Interviewer: The target is the Veg protein of Lentilactobacillus: MPITLSVIKHKIDDHLGQHISVTSQIGRRKTATREGILRETFPAVFVVELDKDSSLNRVSYSYTDVLTKNIKIEFGANQTD

The starting antibody Fv, numbered sequentially along each chain, is: VH: EVQLQESGPSLVKPSQTLSLTCSVTGVIKESDAVNWIRKFPGNKFEYMGYIYLSGVTYYNPSLKSRISFTRDTSKNQFYLKLNSVTTEDTATYYCAIGKYSIWGAGTTVTVSS VL: DVVMTQSPVSLPVSLGDQASISCRSSQSLDLGFIDTQLHWFLQKPGQSPKLLIYKVSNRASGVPDRFSGSGSGTDFTFKISRVEAEDLGVYFCFQTSDSPYTFGGGTKLEIK

Predicted starting complex, target first:
């Protein structure tokens, strides 16, 4: 079954206010994981409010980056790679 | 090594508030959640929700009006309160961490008049 | 809510037999953009649950390779290639793909 932006957005909308983990590529064989609260969802992006001790409080991510697997998300207390 | 132990009353009367503590020994990662899970008589598990060190919580919608989680990071303790209990809340209560790889021993709570 | 249905409810075996346990979800657990979150636990009488398999097919640390998991969509299978006495107890599937997270009803593995 093909995955669409609409399917991804719907699933992310269902987790509004919950913990989310986002892993992104930052270089060759390097990834970074940011965690926080799924604070807001918009038509093209979702916004994560990061945990304290960060100078960056809010980061937005595109649903397109989820679709293309440029970022990988996990909800709540799920297992991560 | 991380270890968990649940504590609290073994008997609670209907309509009262159930209060449980999950005591954690060892280091808790900020990326780990403390999960609360209960097992009813008859081998039926129910996921109750989670709390992170940051205080971020999730509650099972079936319990959302009655349940709250808090924590005391200086004591490495995590608390569950369940209001307005009935006999249907009789269960063994567990806390779990490490993406469900580490569980406490469980504490059995009976709700009876 | 996603309903998880395990079968059989009771699975009598002889030591050395293969055991196979089925878990079916009321809707697909495969989202395509998140790893499928179907896990398997064992609980022996008087003990805490023990995670055996996570994300369908990954063995947890220290779990022998005679334990395996497979499946996709709505149909998942847990297998023990050769049952040992230490494997007896109640097995549960647990999904964390969709909120609220839900457990199967359990399968008791017992000696014939």
């Amino acid at each position: 079954m093909p995955i669409t932006l609409s399917v991804i957005k719907h699933k992310i909308d269902d987790h509004l206010g919950q913990h989310i983990s986002v892993t992104s590529q930052i270089g060759r064989r390097k990834t970074a994981t940011r965690e926080g609260i799924l604070r807001e969802t918009f038509p093209a992006v979702f916004v994560v409010e990061l945990d304290k001790d960060s100078s960056l409080n809010r980061v937005s991510y595109s649903y397109t980056d989820v679709l293309t697997k440029n970022i990988k998300i996990e909800f709540g207390a799920n297992q991560t790679d | 090594e991380v270890q968990l132990q649940e504590s609290g009353p073994s008997l609670v009367k209907p309509s009262q508030t159930l209060s449980l503590t999950c005591s954690v020994t060892g280091v808790i990662k900020e990326s780990d959640a403390v999960n609360w899970i209960r097992k009813f008589p008859g081998n039926k598990f129910e996921y109750m929700g989670y709390i992170y060190l940051s205080g971020v919580t999730y509650y099972n919608p079936s319990l959302k009006s009655r349940i709250s989680f808090t924590r005391d990071t200086s004591k490495n303790q995590f608390y569950l309160k369940l209001n307005s209990v009935t006999t249907e809340d009789t269960a063994t209560y567990y806390c779990a961490i490490g993406k469900y790889s580490i569980w406490g021993a469980g504490t059995t709570v009976t709700v009876s008049s | 809510d996603v309903v998880m249905t395990q079968s059989p409810v009771s699975l009598p075996v002889s030591l050395g037999d293969q055991a196979s346990i089925s878990c079916r979800s009321s809707q697909s657990l495969d989202l395509g953009f998140i790893d499928t979150q179907l896990h398997w636990f064992l609980q022996k009488p008087g003990q805490s649950p023990k995670l055996l398999i996570y994300k369908v097919s990954n063995r947890a640390s220290g779990v022998p390779d005679r334990f395996s998991g497979s499946g996709s969509g709505t149909d998942f299978t847990f297998k023990i290639s050769r049952v040992e006495a230490e494997d007896l107890g109640v097995y549960f599937c647990f999904q964390t793909s969709d909120s609220p997270y839900t457990f199967g009803g359990g399968t008791k593995l017992e000696i014939k």

Designer: All structures and binding outcomes here are predicted, and none are measured.

Interviewer: Heavy Y52, in CDR-H2, packs against target H19 and hydrogen-bonds to it and to the G76 backbone. What is your verdict on Y52E?

Designer: Very unfavourable; predicted binding falls sharply, and no reliable pose emerges. Glutamate probably cannot replace the ring's packing, and it brings negative charge near target E35 and D51.

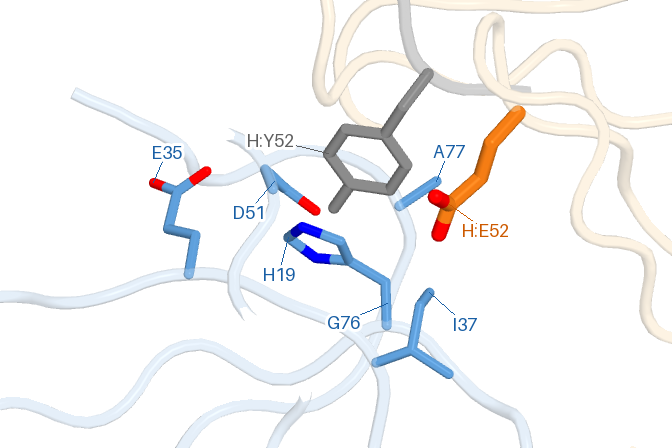
Heavy Y52E near target H19, E35, D51 and G76, with the old side chain gray, the new one orange and target residues blue. Each close-up shows one of several predicted models, with close polar atoms joined by dashes; only those that persist from model to model count as bonds in the text.

Interviewer: Light I34, in CDR-L1, rests on target I73 and F75. Is I34V expected to increase affinity?

Designer: Yes, an increase is expected. Valine keeps those contacts and adds target E74, while light F33 reaches target F75. The smaller branched side chain may let the loop settle against this strand. This becomes the template.

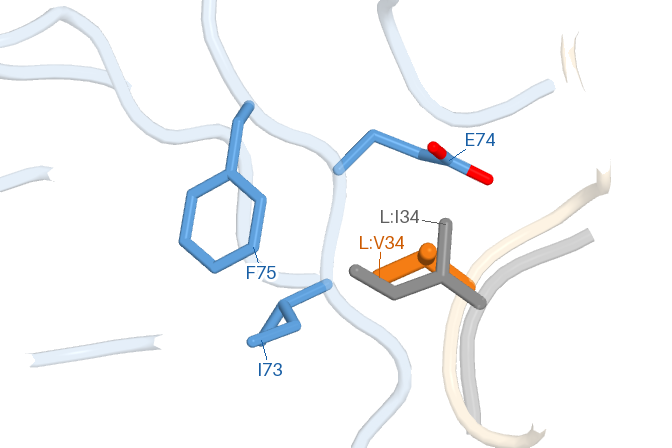
Light I34V with target I73, E74 and F75.

Interviewer: Light D35 forms a salt bridge with target K72 and lies against E74, bonding to it through the backbone despite their like charges. Would D35I be expected to raise or lower binding?

Designer: It is predicted to lower it greatly. Isoleucine still touches target E74 and makes a backbone hydrogen bond with I73, but the salt bridge goes and the binder shifts. That charge pair seems to outweigh any repulsion from E74.

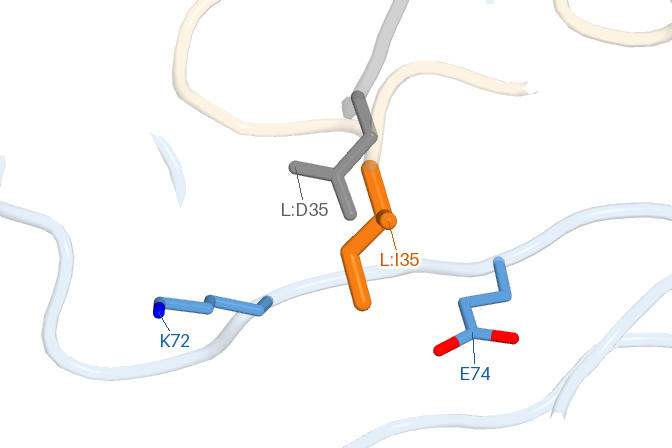
Light D35I with target K72 and E74.

Interviewer: In the template, heavy Y52 lies on target H19 and hydrogen-bonds to H19, Q79 and the G76 backbone. How does Y52L fare?

Designer: Far worse, by prediction. The binder moves, and leucine only grazes target H19, I37 and A77. Considering glutamate too, I infer that this site needs tyrosine's flat ring, its hydroxyl, or both.

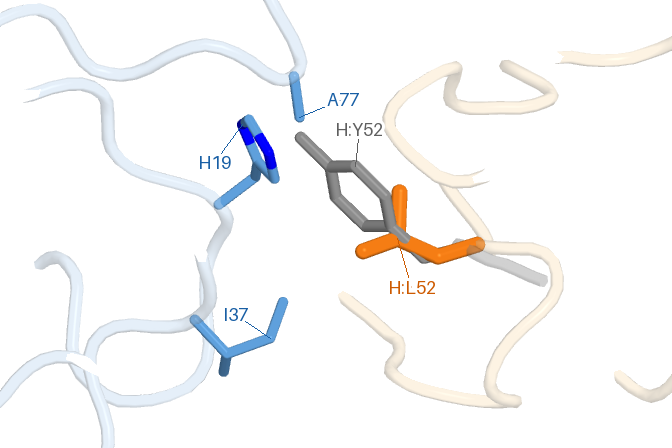
Heavy Y52L with target H19, I37 and A77, the old binder overlaid on the new pose.

Interviewer: Light F33, in CDR-L1, nestles among target I8, K11, V66, I73 and F75. Is it true that F33D leaves predicted binding unaffected?

Designer: No, predicted binding drops steeply, with no dependable pose. This patch is mostly hydrophobic, so burying a small charged group there is probably costly, even with target K11 nearby.

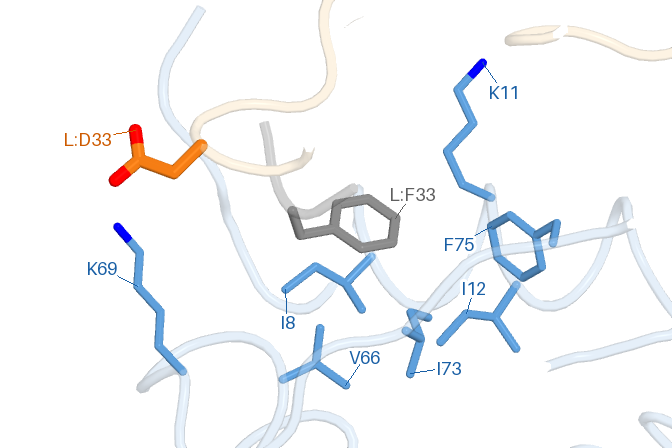
Light F33D overlaid on the earlier pose, near target I8, K11, V66, I73 and F75.

Interviewer: Heavy S54, in CDR-H2, just brushes target D51. Does S54T weaken or strengthen the modelled association?

Designer: It weakens it in the model. Threonine presses against target D51, but heavy S31 loses its backbone bond to target Q79, and heavy A33 leaves target A77. The added methyl may nudge the loop, though the contacts give no clear cause.

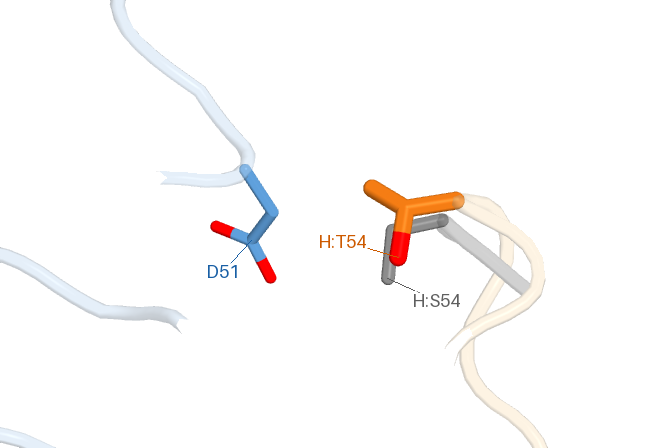
Heavy S54T with target D51.

Interviewer: Heavy Y50, also in CDR-H2, covers target H19, G76 and A77 and hydrogen-bonds to the H19 backbone. Your verdict on Y50T?

Designer: Strongly unfavourable; computed binding goes down. Threonine makes no lasting contact, the binder shifts, and heavy Y52 loses its bond to target H19. Threonine is presumably too short to span the gap.

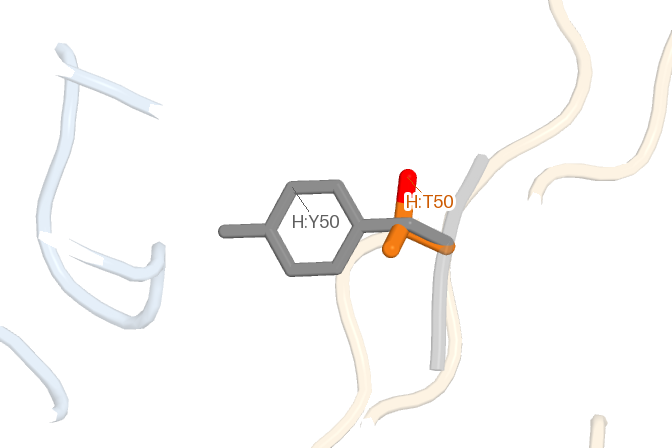
Heavy Y50T, the old binder overlaid on the new pose, with no target residue near enough to draw.

Interviewer: Is heavy Y50Q, replacing that same tyrosine, expected to increase affinity?

Designer: No, a large decrease is expected. Glutamine merely skims target Q18 in an altered pose. It is longer than threonine and can hydrogen-bond, so both results suggest that the broad aromatic ring matters.

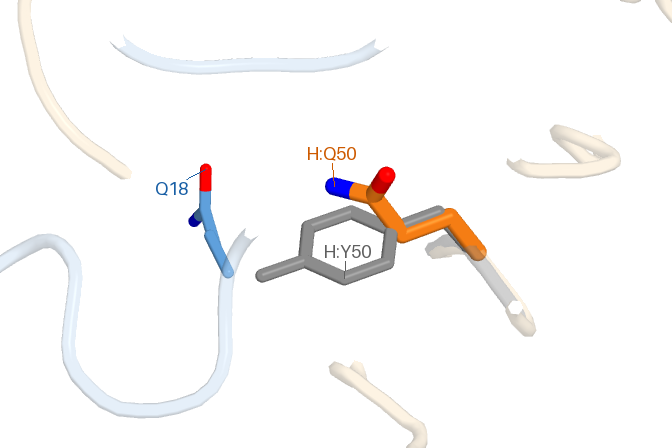
Heavy Y50Q with target Q18, the old binder overlaid on the new pose.

Interviewer: Back to light F33, in its patch of target I8, K11, V66, I73 and F75. Is F33I predicted to raise or lower binding?

Designer: Lower it considerably, the prediction says. Isoleucine holds target I8, K11 and V66 but misses I73 and F75. Being hydrophobic is apparently insufficient without the reach to bridge the target's helices and strand.

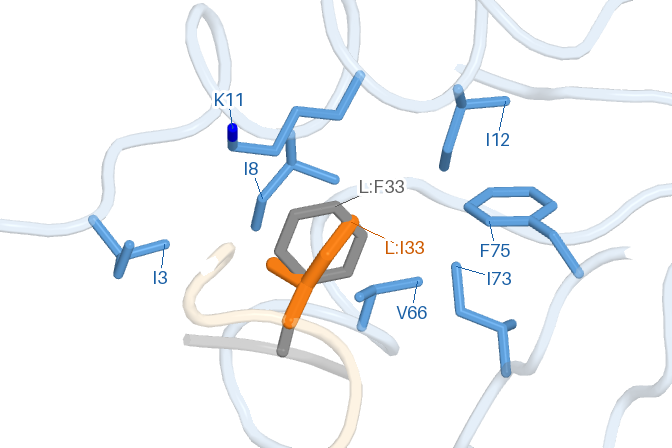
Light F33I with target I8, K11, V66, I73 and F75.

Interviewer: Light V34 sits against target I73, E74 and F75. How does V34H compare with the template?

Designer: It is predicted to fare worse. Histidine makes only glancing contact with target I73 and E74, and light F33 loses target F75. A bulkier, more polar ring probably fits poorly where valine tucks in.

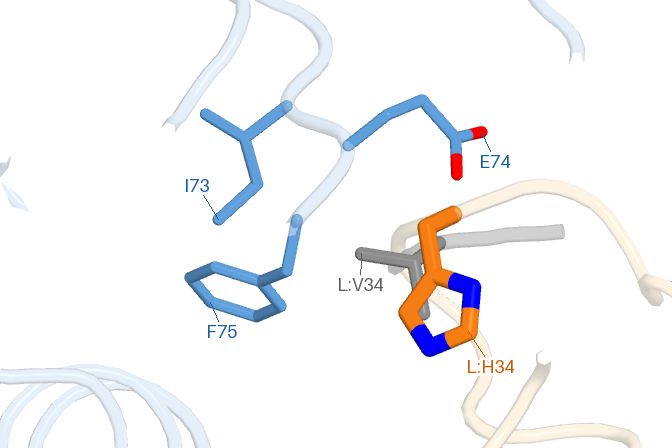
Light V34H with target I73, E74 and F75.

Interviewer: Light S99, in CDR-L3, hydrogen-bonds to target Q18. Would S99M be expected to leave binding unaffected?

Designer: No, modelled binding drops a long way. Methionine lies against target H15 instead, the binder moves, and heavy Y50 loses its bond to the target H19 backbone. The longer side chain may push the partners out of register.

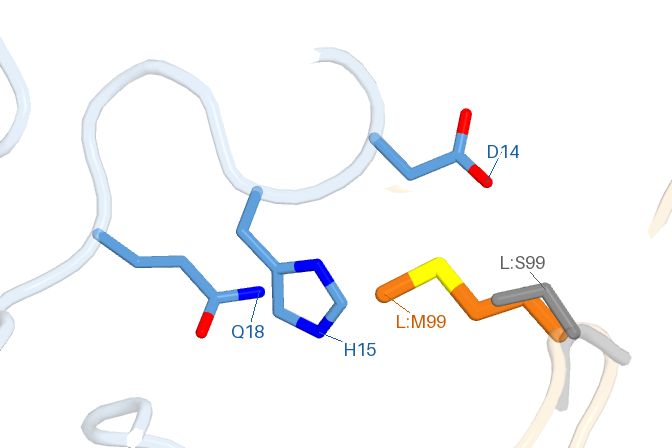
Light S99M with target D14, H15 and Q18, the old binder overlaid on the new pose.

Interviewer: Does light S99H, at the same serine facing target Q18, weaken or strengthen the computed association?

Designer: It weakens it in the prediction, though less than methionine does. Histidine touches and hydrogen-bonds to target D14, which may compensate partly, but the pose again shifts and that heavy Y50 bond again goes. A small polar residue seems to suit this spot.

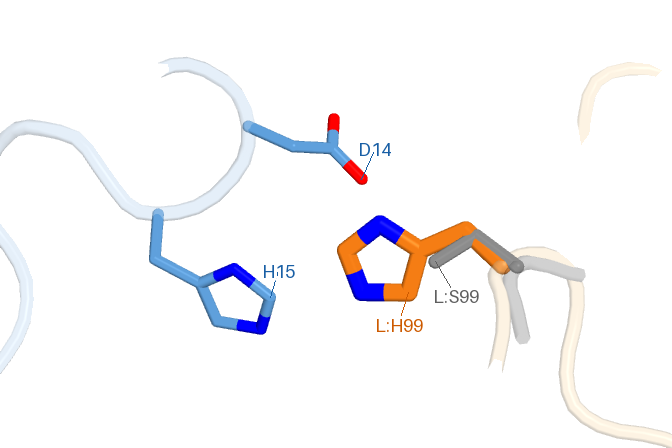
Light S99H with target D14 and H15, the old binder overlaid on the new pose.

Interviewer: Heavy Y100, in CDR-H3, has only faint contact with target A77 and N78. What verdict for Y100S?

Designer: Very unfavourable; predicted binding goes down. Serine finds no stable partner and the binder repositions. Such faint original contacts hardly explain so large a loss; perhaps the ring supports the surrounding loops.

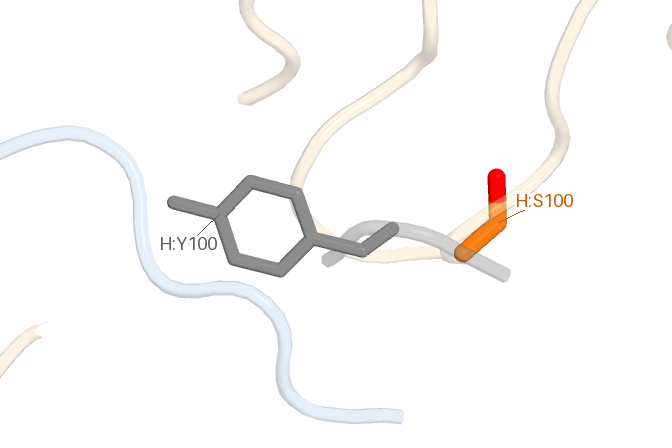
Heavy Y100S, the old binder overlaid on the new pose, with no target residue in drawing range.

Interviewer: Is heavy Y100V, at that same position, expected to increase affinity?

Designer: No, a large decrease is expected. Valine also fails to engage the target, and the pose changes. Polar and hydrophobic small residues both lose, which points to tyrosine's size or shape.

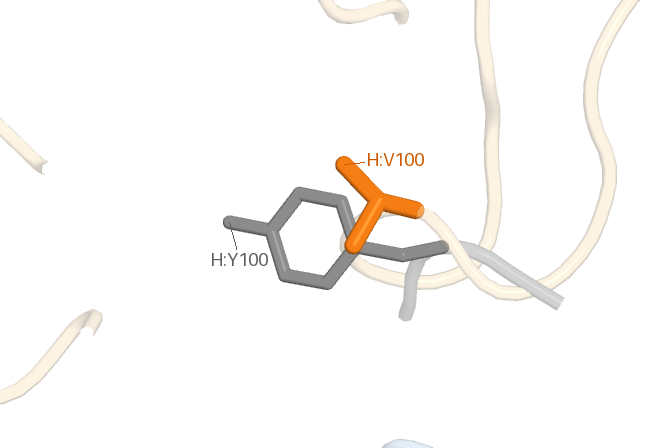
Heavy Y100V, the old binder overlaid on the new pose, with no target residue close enough to show.

Interviewer: Light Y101, in CDR-L3, hydrogen-bonds to the target A77 backbone. Would Y101D be expected to raise or lower binding?

Designer: It is expected to lower it sharply. Aspartate scarcely reaches target N78, and heavy Y50 comes off target H19 as the binder shifts. A short carboxylate cannot donate hydrogen bonds, so it is probably a poor partner for that loop's carbonyls.

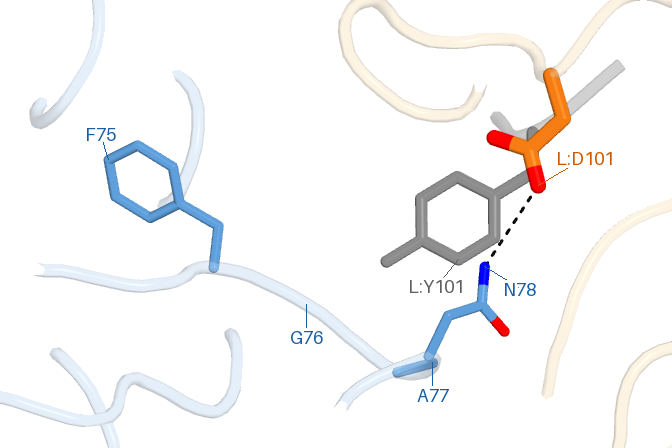
Light Y101D with target G76, A77 and N78.

Interviewer: Take light F33 again, against target I8, K11, V66, I73 and F75. How does F33Y fare?

Designer: Far worse, as computed. Tyrosine keeps those contacts except target F75, and light L31 loses target K11. These modest changes don't fully explain the drop; the hydroxyl may be crowded or lack a partner in this greasy patch.

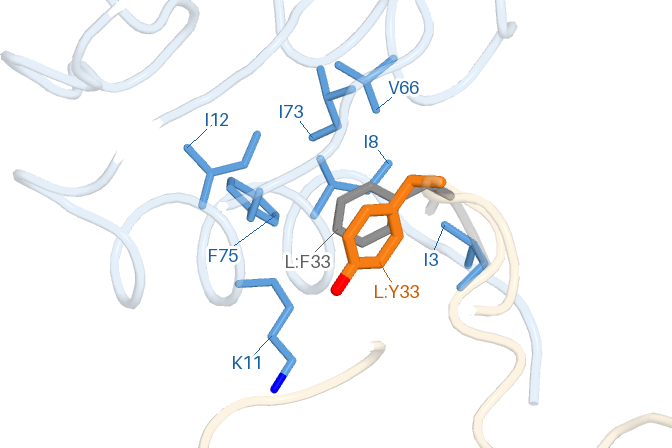
Light F33Y with target I8, K11, V66, I73 and F75.

Interviewer: Return to light Y101 and its bond to the target A77 backbone. Is it true that Y101R leaves modelled binding unaffected?

Designer: No, predicted binding rises. Arginine hydrogen-bonds to the backbones of target G76 and A77. Heavy Y52 gives up its bonds to target H19 and G76 for one to the A77 backbone, and heavy V56 meets target Q18. A long hydrogen-bond donor seems to suit these carbonyls, consistent with the aspartate result. This is the new template.

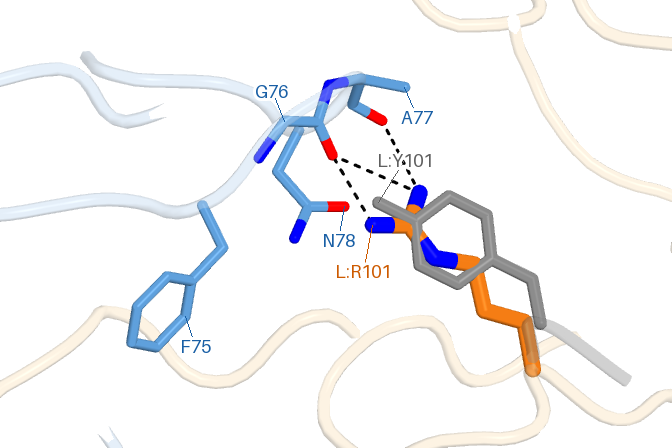
Light Y101R with target G76, A77 and N78.

Interviewer: In this template, light D35 still pairs with target K72 and bonds through its backbone to E74. Does D35N weaken or strengthen the predicted association?

Designer: It weakens it greatly in the model, leaving no trustworthy pose. Asparagine keeps the shape but lacks the charge, so, as with isoleucine, the lost salt bridge is the likely cause.

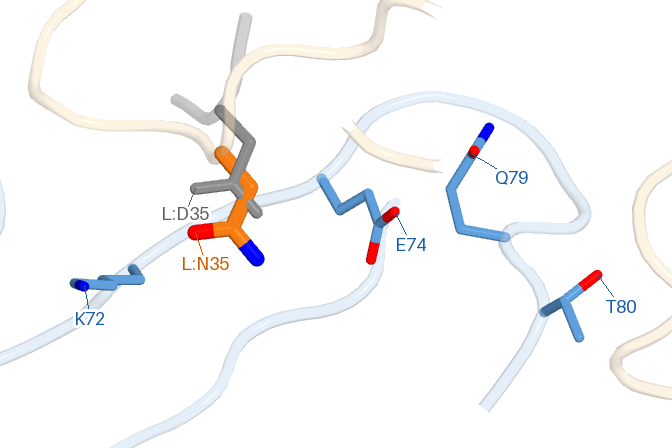
Light D35N near target K72 and E74.

Interviewer: Which design comes out best?

Designer: The one carrying light I34V/Y101R. It is predicted to bind far better than the start, with moderate confidence in the interface. Its sequence is: VH: EVQLQESGPSLVKPSQTLSLTCSVTGVIKESDAVNWIRKFPGNKFEYMGYIYLSGVTYYNPSLKSRISFTRDTSKNQFYLKLNSVTTEDTATYYCAIGKYSIWGAGTTVTVSS VL: DVVMTQSPVSLPVSLGDQASISCRSSQSLDLGFVDTQLHWFLQKPGQSPKLLIYKVSNRASGVPDRFSGSGSGTDFTFKISRVEAEDLGVYFCFQTSDSPRTFGGGTKLEIK

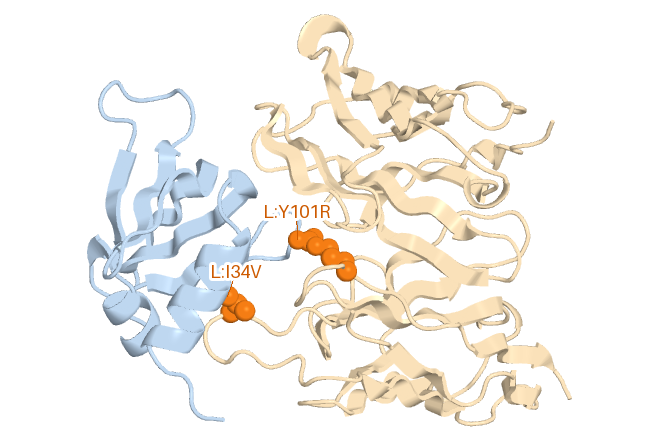
The final complex, target pale blue and binder pale orange, with light I34V/Y101R as orange spheres.

Interviewer: What does this target want from a binder?

Designer: The predictions favour phenylalanine at light 33 for the hydrophobic patch around target I8, V66 and I73, a compact valine at light 34, and aspartate at light 35 facing target K72. They favour tyrosines at heavy 50 and 52 against target H19 and G76, tyrosine at heavy 100 beside target A77, and a long donor, arginine, at light 101 for the target G76 and A77 backbone. Heavy 54 and light 99 do best as serine.

They argue against shrinking those aromatics, adding polarity at light 33, neutralising light 35, putting acids at heavy 52 or light 101, and enlarging light 34, light 99 or heavy 54.